Researcher: The target is a bacterial protein containing a MIP18 family-like domain, and the binder is an antibody Fv.

Target sequence: MNTPKKKIQEIKNQLKQVLDPELKVNIVDLGLVYNIAYDLAQRKVHIQMTLTTIGCPLGPMIEKEVKEKLKDIEGIKEIEVELVWEPAWNQNMITEEGKQQLKFGW

Starting binder: VH: EVQLVESGGGLVQPGGSLRLSCAASGFSDGNYGITWVRQAPGKGLEWIGYIRGRGGGIYYASWAKSRSTISRDTSKNTVYLQMGSLRAEDMAVYYCARSGGSGPLYLGAWGQGTTVTVSS VL: AIRMTQSPSSFSASTGDRVTITCQASESLLDFLSWYQQKPGKAPKLLIYYTDKLASGVPSRFSGSGSGTDFTLTISSLQPEDFATYYCAQLILGLQLHWVFGGGTKVEIK

Folding the sequences together gives this model.
């Protein structure tokens, strides 16, 4: 079954392999991914995300790694990564798993 | 066991500068984060700045940034705090502290402190 | 910027009393808050890390709790050696990594 909801979960699981280079925790568990949209007809993914530091010079590197992790997912033809700054990220957006990674993996 | 020893305190004149050292012992690779904190007489703890371990960044309190520099000499296992344009409110005991465990989320080991006195 | 306010700023208590010290943040914090004890003329010493974990060698009469904006250090039965000033602190993640300390709470033994 190839529902948009199942595809979005698959994309989200792959994004968990992309680490924030400063905190060494994946971008999903840091709460950096604000939205994942998948257009089934166009096979297009749109990732809306932020960074922990505004103007971080590593933004292009993270964008490249996001695209690299998603490129081999079946049914994806085009990937757009949009960096946004609203709402401003804050530490309460970190998931419980992200908090565990910070306590023991950093 | 990690041990931290601050040095370089003493009497300085207003407008002068200080260079404090935080010497660390008990590790082999120099991969440790150091936080500088000060305490004026009768006052609370005030964060100055933080240097992460290998390859990491250096961060300063907003009040300290314009006149402070934190640096590391890995060959001596020593972190330095240099602060210029000293004033009476800079009179304090200066501490360095190391993060506990593998992360920087708490200050597990503290040095004994070094006292800076600013004369008028 | 995040601020932490400790209450009370000072107080007197008797040996055997249950003592509660609070730390209130201006914004919701993670469960990374730490507590430090400082005796006159000495460096601070870690008591509690990650909100409720006892540091090595700390007596079990000390405990930490809290979430969100409100955190508490409790001493279940105050001892004479617990005369000290207590500080809460947390490393704040975000735009720039920075430490925030509470203003301190001085505990005096009657």
């Amino acid at each position: 079954m190839n529902t948009p909801k199942k595809k979005i979960q698959e994309i989200k699981n792959q994004l968990k392999q992309v680490l924030d280079p400063e905190l060494k925790v994946n971008i999903v568990d840091l709460g950096l991914v604000y939205n994942i949209a998948y257009d089934l007809a166009q096979r297009k993914v749109h990732i809306q995300m932020t960074l922990t530091t505004i103007g971080c010079p590593l933004g292009p590197m993270i964008e490249k790694e996001v695209k690299e992790k998603l490129k081999d997912i079946e049914g994806i033809k085009e990937i757009e990564v949009e960096l946004v700054w609203e709402p401003a990220w804050n530490q309460n957006m970190i998931t419980e798993e992200g908090k565990q990674q910070l306590k023991f993996g950093w | 066991e990690v041990q931290l020893v601050e040095s370089g305190g003493g009497l300085v004149q207003p407008g002068g500068s200080l260079r404090l050292s935080c010497a660390a012992s008990g590790f082999s690779d120099g991969n440790y984060g150091i936080t500088w904190v000060r305490q004026a007489p009768g006052k609370g703890l005030e964060w100055i700045g933080y240097i992460r371990g290998r390859g990491g960044g250096i961060y300063y309190a907003s009040w300290a940034k314009s006149r402070s520099t934190i640096s590391r000499d890995t060959s001596k296992n020593t972190v330095y705090l240099q602060m210029g344009s000293l004033r009476a409110e800079d009179m304090a005991v200066y501490y360095c502290a190391r993060s506990g465990g593998s992360g920087p989320l708490y200050l597990g080991a503290w040095g004994q402190g070094t006292t800076v006195t600013v004369s008028s | 910027a995040i601020r932490m306010t400790q209450s009370p700023s000072s107080f007197s208590a008797s040996t055997g009393d249950r003592v509660t010290i609070t730390c209130q943040a201006s914004e919701s914090l993670l469960d990374f808050l730490s507590w430090y004890q400082q005796k006159p003329g000495k460096a601070p010493k870690l008591l509690i890390y990650y909100t409720d974990k006892l540091a090595s060698g700390v007596p079990s009469r000390f405990s930490g709790s809290g979430s969100g904006t409100d955190f508490t250090l409790t001493i279940s039965s105050l001892q004479p050696e617990d005369f000290a000033t207590y500080y809460c602190a947390q490393l704040i993640l975000g735009l720039q990594l920075h430490w925030v300390f509470g203003g301190g709470t001085k505990v005096e033994i009657k």

Where is the site?

Modeller: It spans target loops around E22, T52, W89 and W106, plus helical residues including Q91, L102 and K103. Numbering runs sequentially along each chain. All structures and binding effects here are computed predictions, not measurements.

Researcher: The starting binder is our working design. What about VL L29E, F32Y and L91V? L29 and L91 graze target Q91, while F32 rests against K99, L102 and K103.

Modeller: This candidate is expected to reduce affinity. It has no reliable binding pose, so no individual replacement can be blamed.

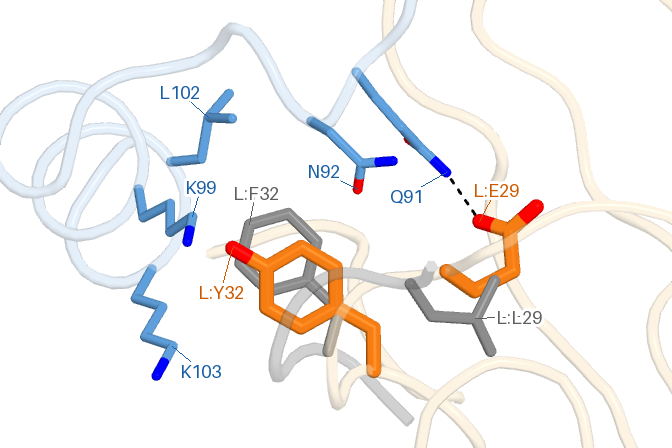
VL F32Y and L29E near target Q91, K99, L102 and K103, with old side chains gray, new ones orange and target residues blue. These views use one predicted model apiece and draw its polar contacts as dashes; the description keeps to bonds found in a majority of the models.

Researcher: And VL S28T, L29D and Y50E? S28 and L29 brush target Q91, S28 also N92, and Y50 lies against K103, hydrogen-bonding to its backbone.

Modeller: The predicted effect is negative, with the pose uncertain. Glutamate might seem a natural partner for lysine, but it may replace the tyrosine's ring and hydroxyl poorly.

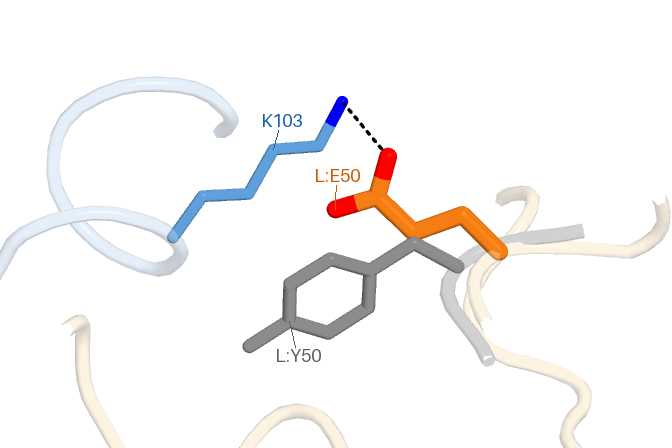
VL Y50E beside target K103.

Researcher: Take VL L29F with L95V. L29 skims target Q91; L95 touches I54 and hydrogen-bonds through its backbone to T52 and T53.

Modeller: The pair underperforms in silico and cannot be placed confidently. Branched valine could strain CDR-L3, though every candidate so far also replaces L29. The starting binder stays.

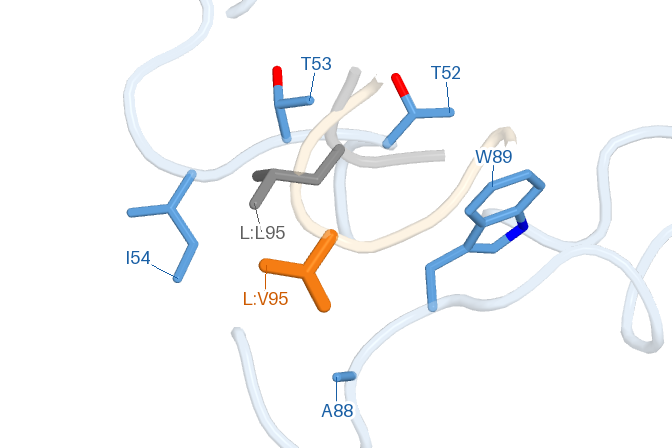
VL L95V near target T52, T53 and I54.

Researcher: What does VL L97R do? That CDR-L3 leucine only just reaches target E22 and L23.

Modeller: It is expected to enhance affinity and enters the working design. The arginine forms a salt bridge with E22, leans on L23 and hydrogen-bonds to T52 and T53. Its long, positive side chain probably suits this acidic, polar patch. Elsewhere, VL Y50 gains target F104 and VL L95 gains packing with T52, while VH L105 loses W106.

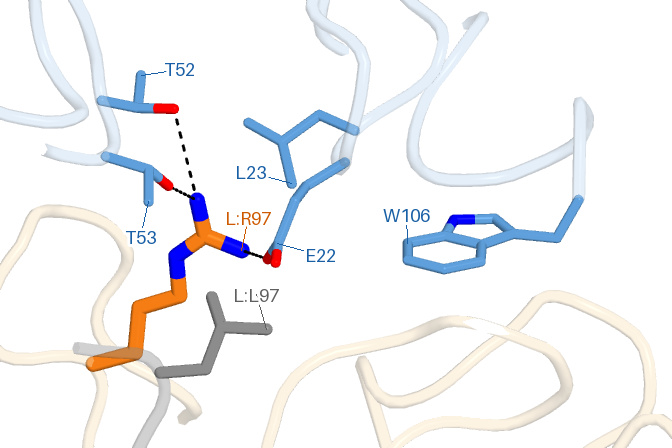
VL L97R among target E22, L23, T52 and T53.

Researcher: Consider VH G57Y, G103Y and L105E with VL R97N. The glycines graze target E22 and W106 respectively, L105 contacts L102, and R97 makes the bonds you just described.

Modeller: This is predicted to bind far more weakly, and no dependable pose emerges. Asparagine cannot form the salt bridge, and glutamate is a poor neighbour for L102; either could contribute, as could the bulky tyrosines.

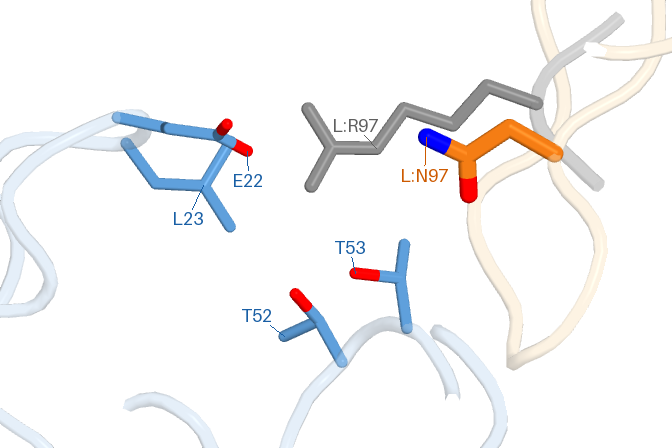
VL R97N with target E22, L23, T52 and T53.

Researcher: How about VL D31N, I92L and R97L? D31 forms a salt bridge with target K103, I92 sits against Q91, and R97 pairs with E22.

Modeller: They are expected to hurt badly, leaving the pose unresolved. Both salt-bridging charges are removed. Losing R97 is a likely contributor, since it reverses a replacement predicted to help by itself. The working design keeps R97.

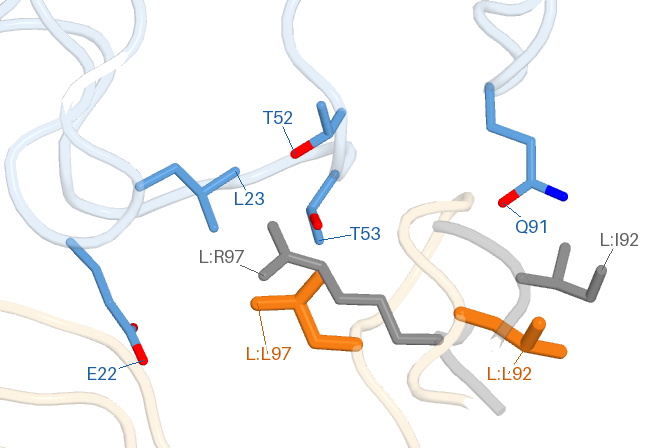
VL R97L and I92L near target E22, T52, T53 and Q91.

Researcher: Now VH G33V, G55L, G57T and S102G. G33 and G55 have no consistent target contact, G57 brushes E22, and S102 brushes W106.

Modeller: The candidate outperforms in silico, so all four are carried forward. L55 and T57 in CDR-H2 now lie against E22, V33 still lacks steady contact, and G102 remains marginal at W106. Added surface around E22 may help, but the credit cannot be divided.

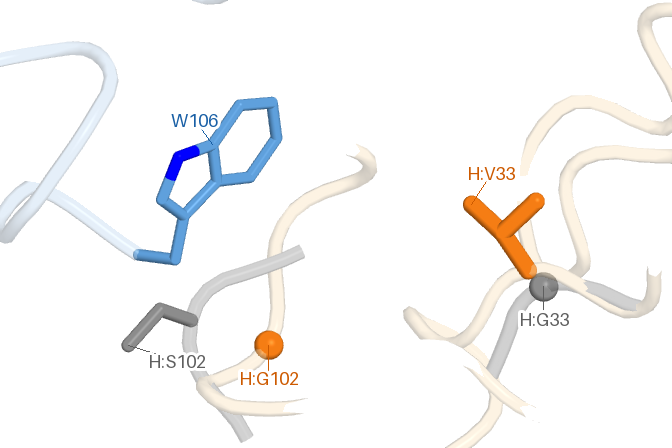
VH S102G and G33V with target W106, the old binder overlaid on the new pose.

Researcher: What of VL F32T and L95Q? F32 covers target K99, L102 and K103. L95 contacts T52, T53, I54 and W85, with a backbone hydrogen bond to T52.

Modeller: The predicted effect is positive, and both join the working design. T32 keeps only K103, while Q95 touches I54 and A88 without that hydrogen bond. These contacts alone don't explain the gain. The loops may settle better, since VH L55 gains packing with target P21, VL D31 with K103, and VL L93 with L23.

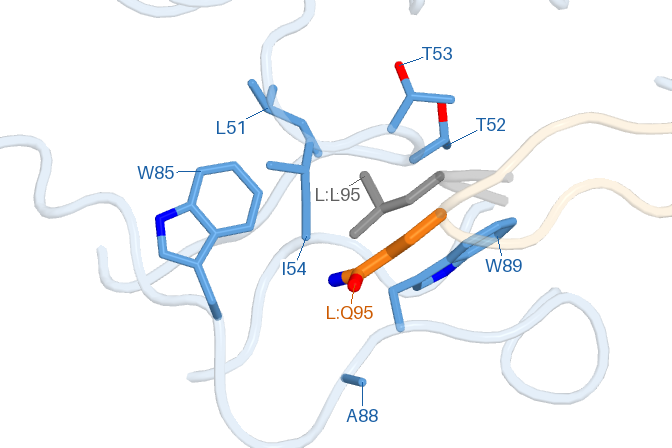
VL L95Q near target T52, I54, W85 and A88.

Researcher: And VL T32R, where the threonine rests against target K103?

Modeller: That is expected to reduce affinity sharply, and the pose becomes unreliable. Both phenylalanine and threonine are accommodated here, so positive charge beside K103 is a likelier cause than size alone.

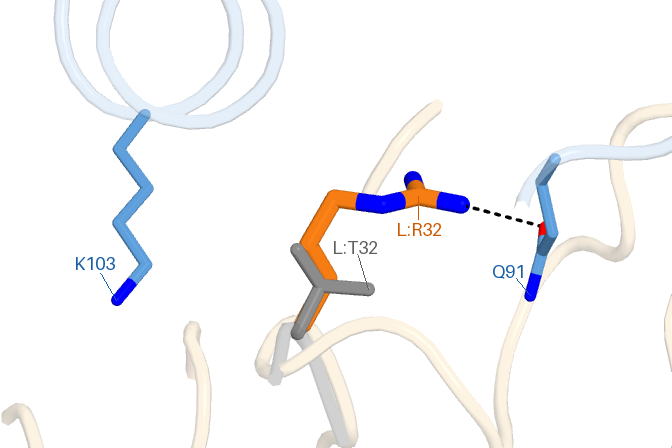
VL T32R near target Q91 and K103.

Researcher: Take VH G101T with VL I92L. G101 skims target W106, and I92 now only skims Q91.

Modeller: This candidate is predicted to bind more weakly. Both new residues stay marginal. VH Y59 gains target T53, but VL Y50 loses F104 and its hydrogen bond to K103, and VL L93 loses L102. A shift in the loops may loosen their hold on that helix.

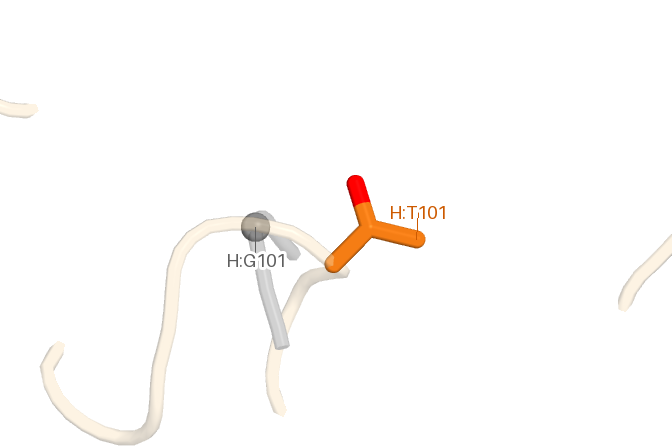
VH G101T, with no target residue close enough to be drawn.

Researcher: What about VH G102P and VL Y50I? G102 grazes target W106; Y50 contacts K103 and F104 and hydrogen-bonds to the K103 backbone.

Modeller: The predicted effect is strongly negative. P102 stays marginal, and I50 touches only K103, without the hydrogen bond. Despite new contacts from VH L105 and VL L30, VH R52 loses W106, VH L55 loses E22, and VL T32 loses K103. The missing tyrosine plausibly matters, though proline may also distort CDR-H3.

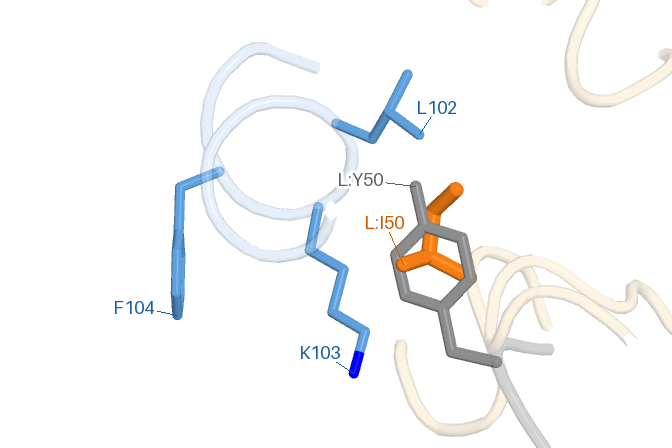
VL Y50I beside target L102, K103 and F104.

Researcher: And VH L105F? This CDR-H3 leucine lies against target L102 and K103.

Modeller: It is expected to hurt. Phenylalanine keeps only L102. VH T57 gains target P57, but VL D31 and T32 lose packing with K103, and VL Y50 loses its hydrogen bond. The larger ring probably disturbs the fit around that lysine. The working design is unchanged.

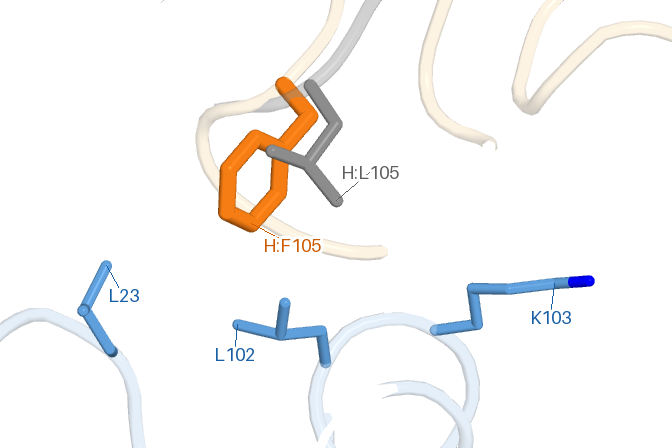
VH L105F near target L23, L102 and K103.

Researcher: Consider VH R54D and Y59H with VL Q96D. R54 and Q96 have no steady target contact; Y59 touches and hydrogen-bonds to E22.

Modeller: Together they are predicted to bind more tightly, and they enter the working design. H59 preserves both interactions with E22, and neither aspartate makes steady contact. The binder becomes more negative, but the contacts leave the gain unexplained.

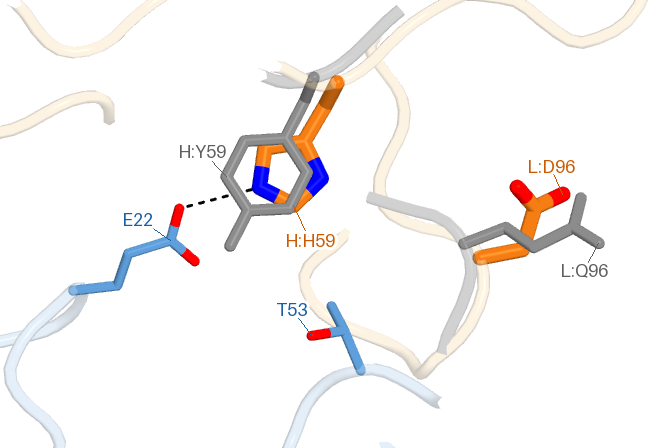
VH Y59H and VL Q96D near target E22 and T53.

Researcher: How do VH N31D with VL L29I and H98Y fare? Only L29 has even a light regular contact, with target Q91 and N92.

Modeller: Predicted affinity is about the same, so they are not adopted. I29 grazes Q91, the other two still lack steady contact, and VL R97 gains packing with L23. These peripheral positions seem to tolerate such conservative changes.

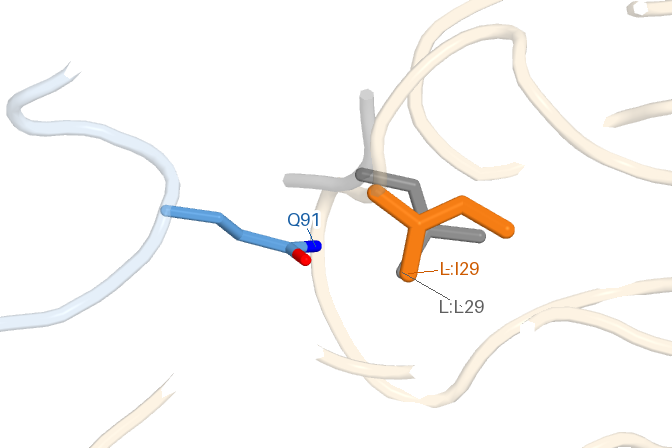
VL L29I beside target Q91.

Researcher: And VL L93F with G94L? L93 contacts target W89 and L102 and hydrogen-bonds through its backbone to Q91. G94 brushes T52, T53 and W89.

Modeller: The candidate underperforms by a wide margin in silico. F93 touches L23, W89 and L102, and L94 touches W89. New salt bridges join VH D54 to target K24 and VL R97 to D20. Yet the hydrogen bonds to Q91 from VL positions 90 and 93 disappear, as does packing of VL Q95 with I54 and VL D31 with K103. The added bulk probably displaces CDR-L3.

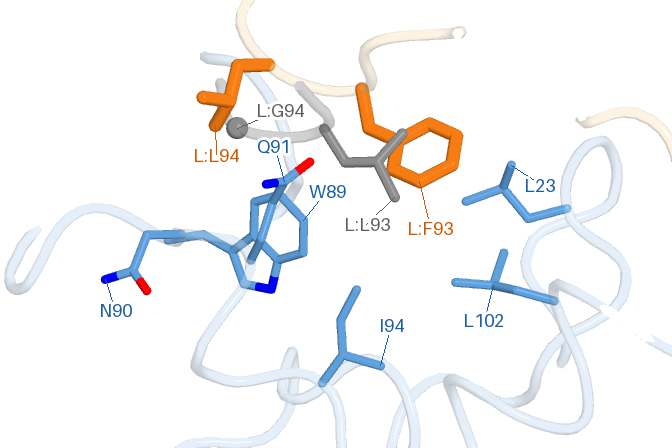
VL L93F and G94L near target L23, W89, Q91 and L102.

Researcher: Which design is best overall?

Modeller: The working design carrying VH G33V, R54D, G55L, G57T, Y59H and S102G, with VL F32T, L95Q, Q96D and L97R. It is predicted to bind far more tightly than the start, with a confidently modelled interface.

Final sequences: VH: EVQLVESGGGLVQPGGSLRLSCAASGFSDGNYVITWVRQAPGKGLEWIGYIRGDLGTIHYASWAKSRSTISRDTSKNTVYLQMGSLRAEDMAVYYCARSGGGGPLYLGAWGQGTTVTVSS VL: AIRMTQSPSSFSASTGDRVTITCQASESLLDTLSWYQQKPGKAPKLLIYYTDKLASGVPSRFSGSGSGTDFTLTISSLQPEDFATYYCAQLILGQDRHWVFGGGTKVEIK

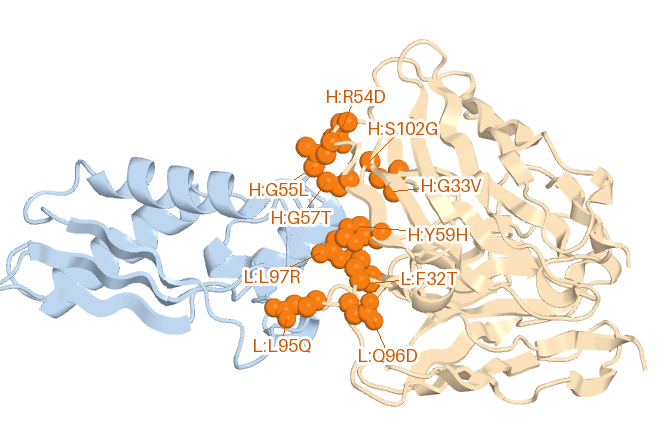
The whole final complex, with the target pale blue, the binder pale orange and side chains that differ from the start as orange spheres.

Researcher: What does this target want from a binder?

Modeller: The predictions favor surrounding target E22 with a long positive side chain at VL 97, hydrogen-bonding residues at VH 52, 57 and 59, and leucine at VH 55. Around target K103, they favor an acid at VL 31, an uncharged residue such as threonine at VL 32, tyrosine at VL 50 and leucine at VH 105. VL L93 covers target W89 and L102 and joins VL Q90 in hydrogen-bonding to Q91, while VH P104 and R52 meet W106.

They disfavor arginine at VL 32 and phenylalanine at VH 105. On evidence from combined replacements, they also argue against giving up VL R97 or Y50, or enlarging VL 93 and 94 together.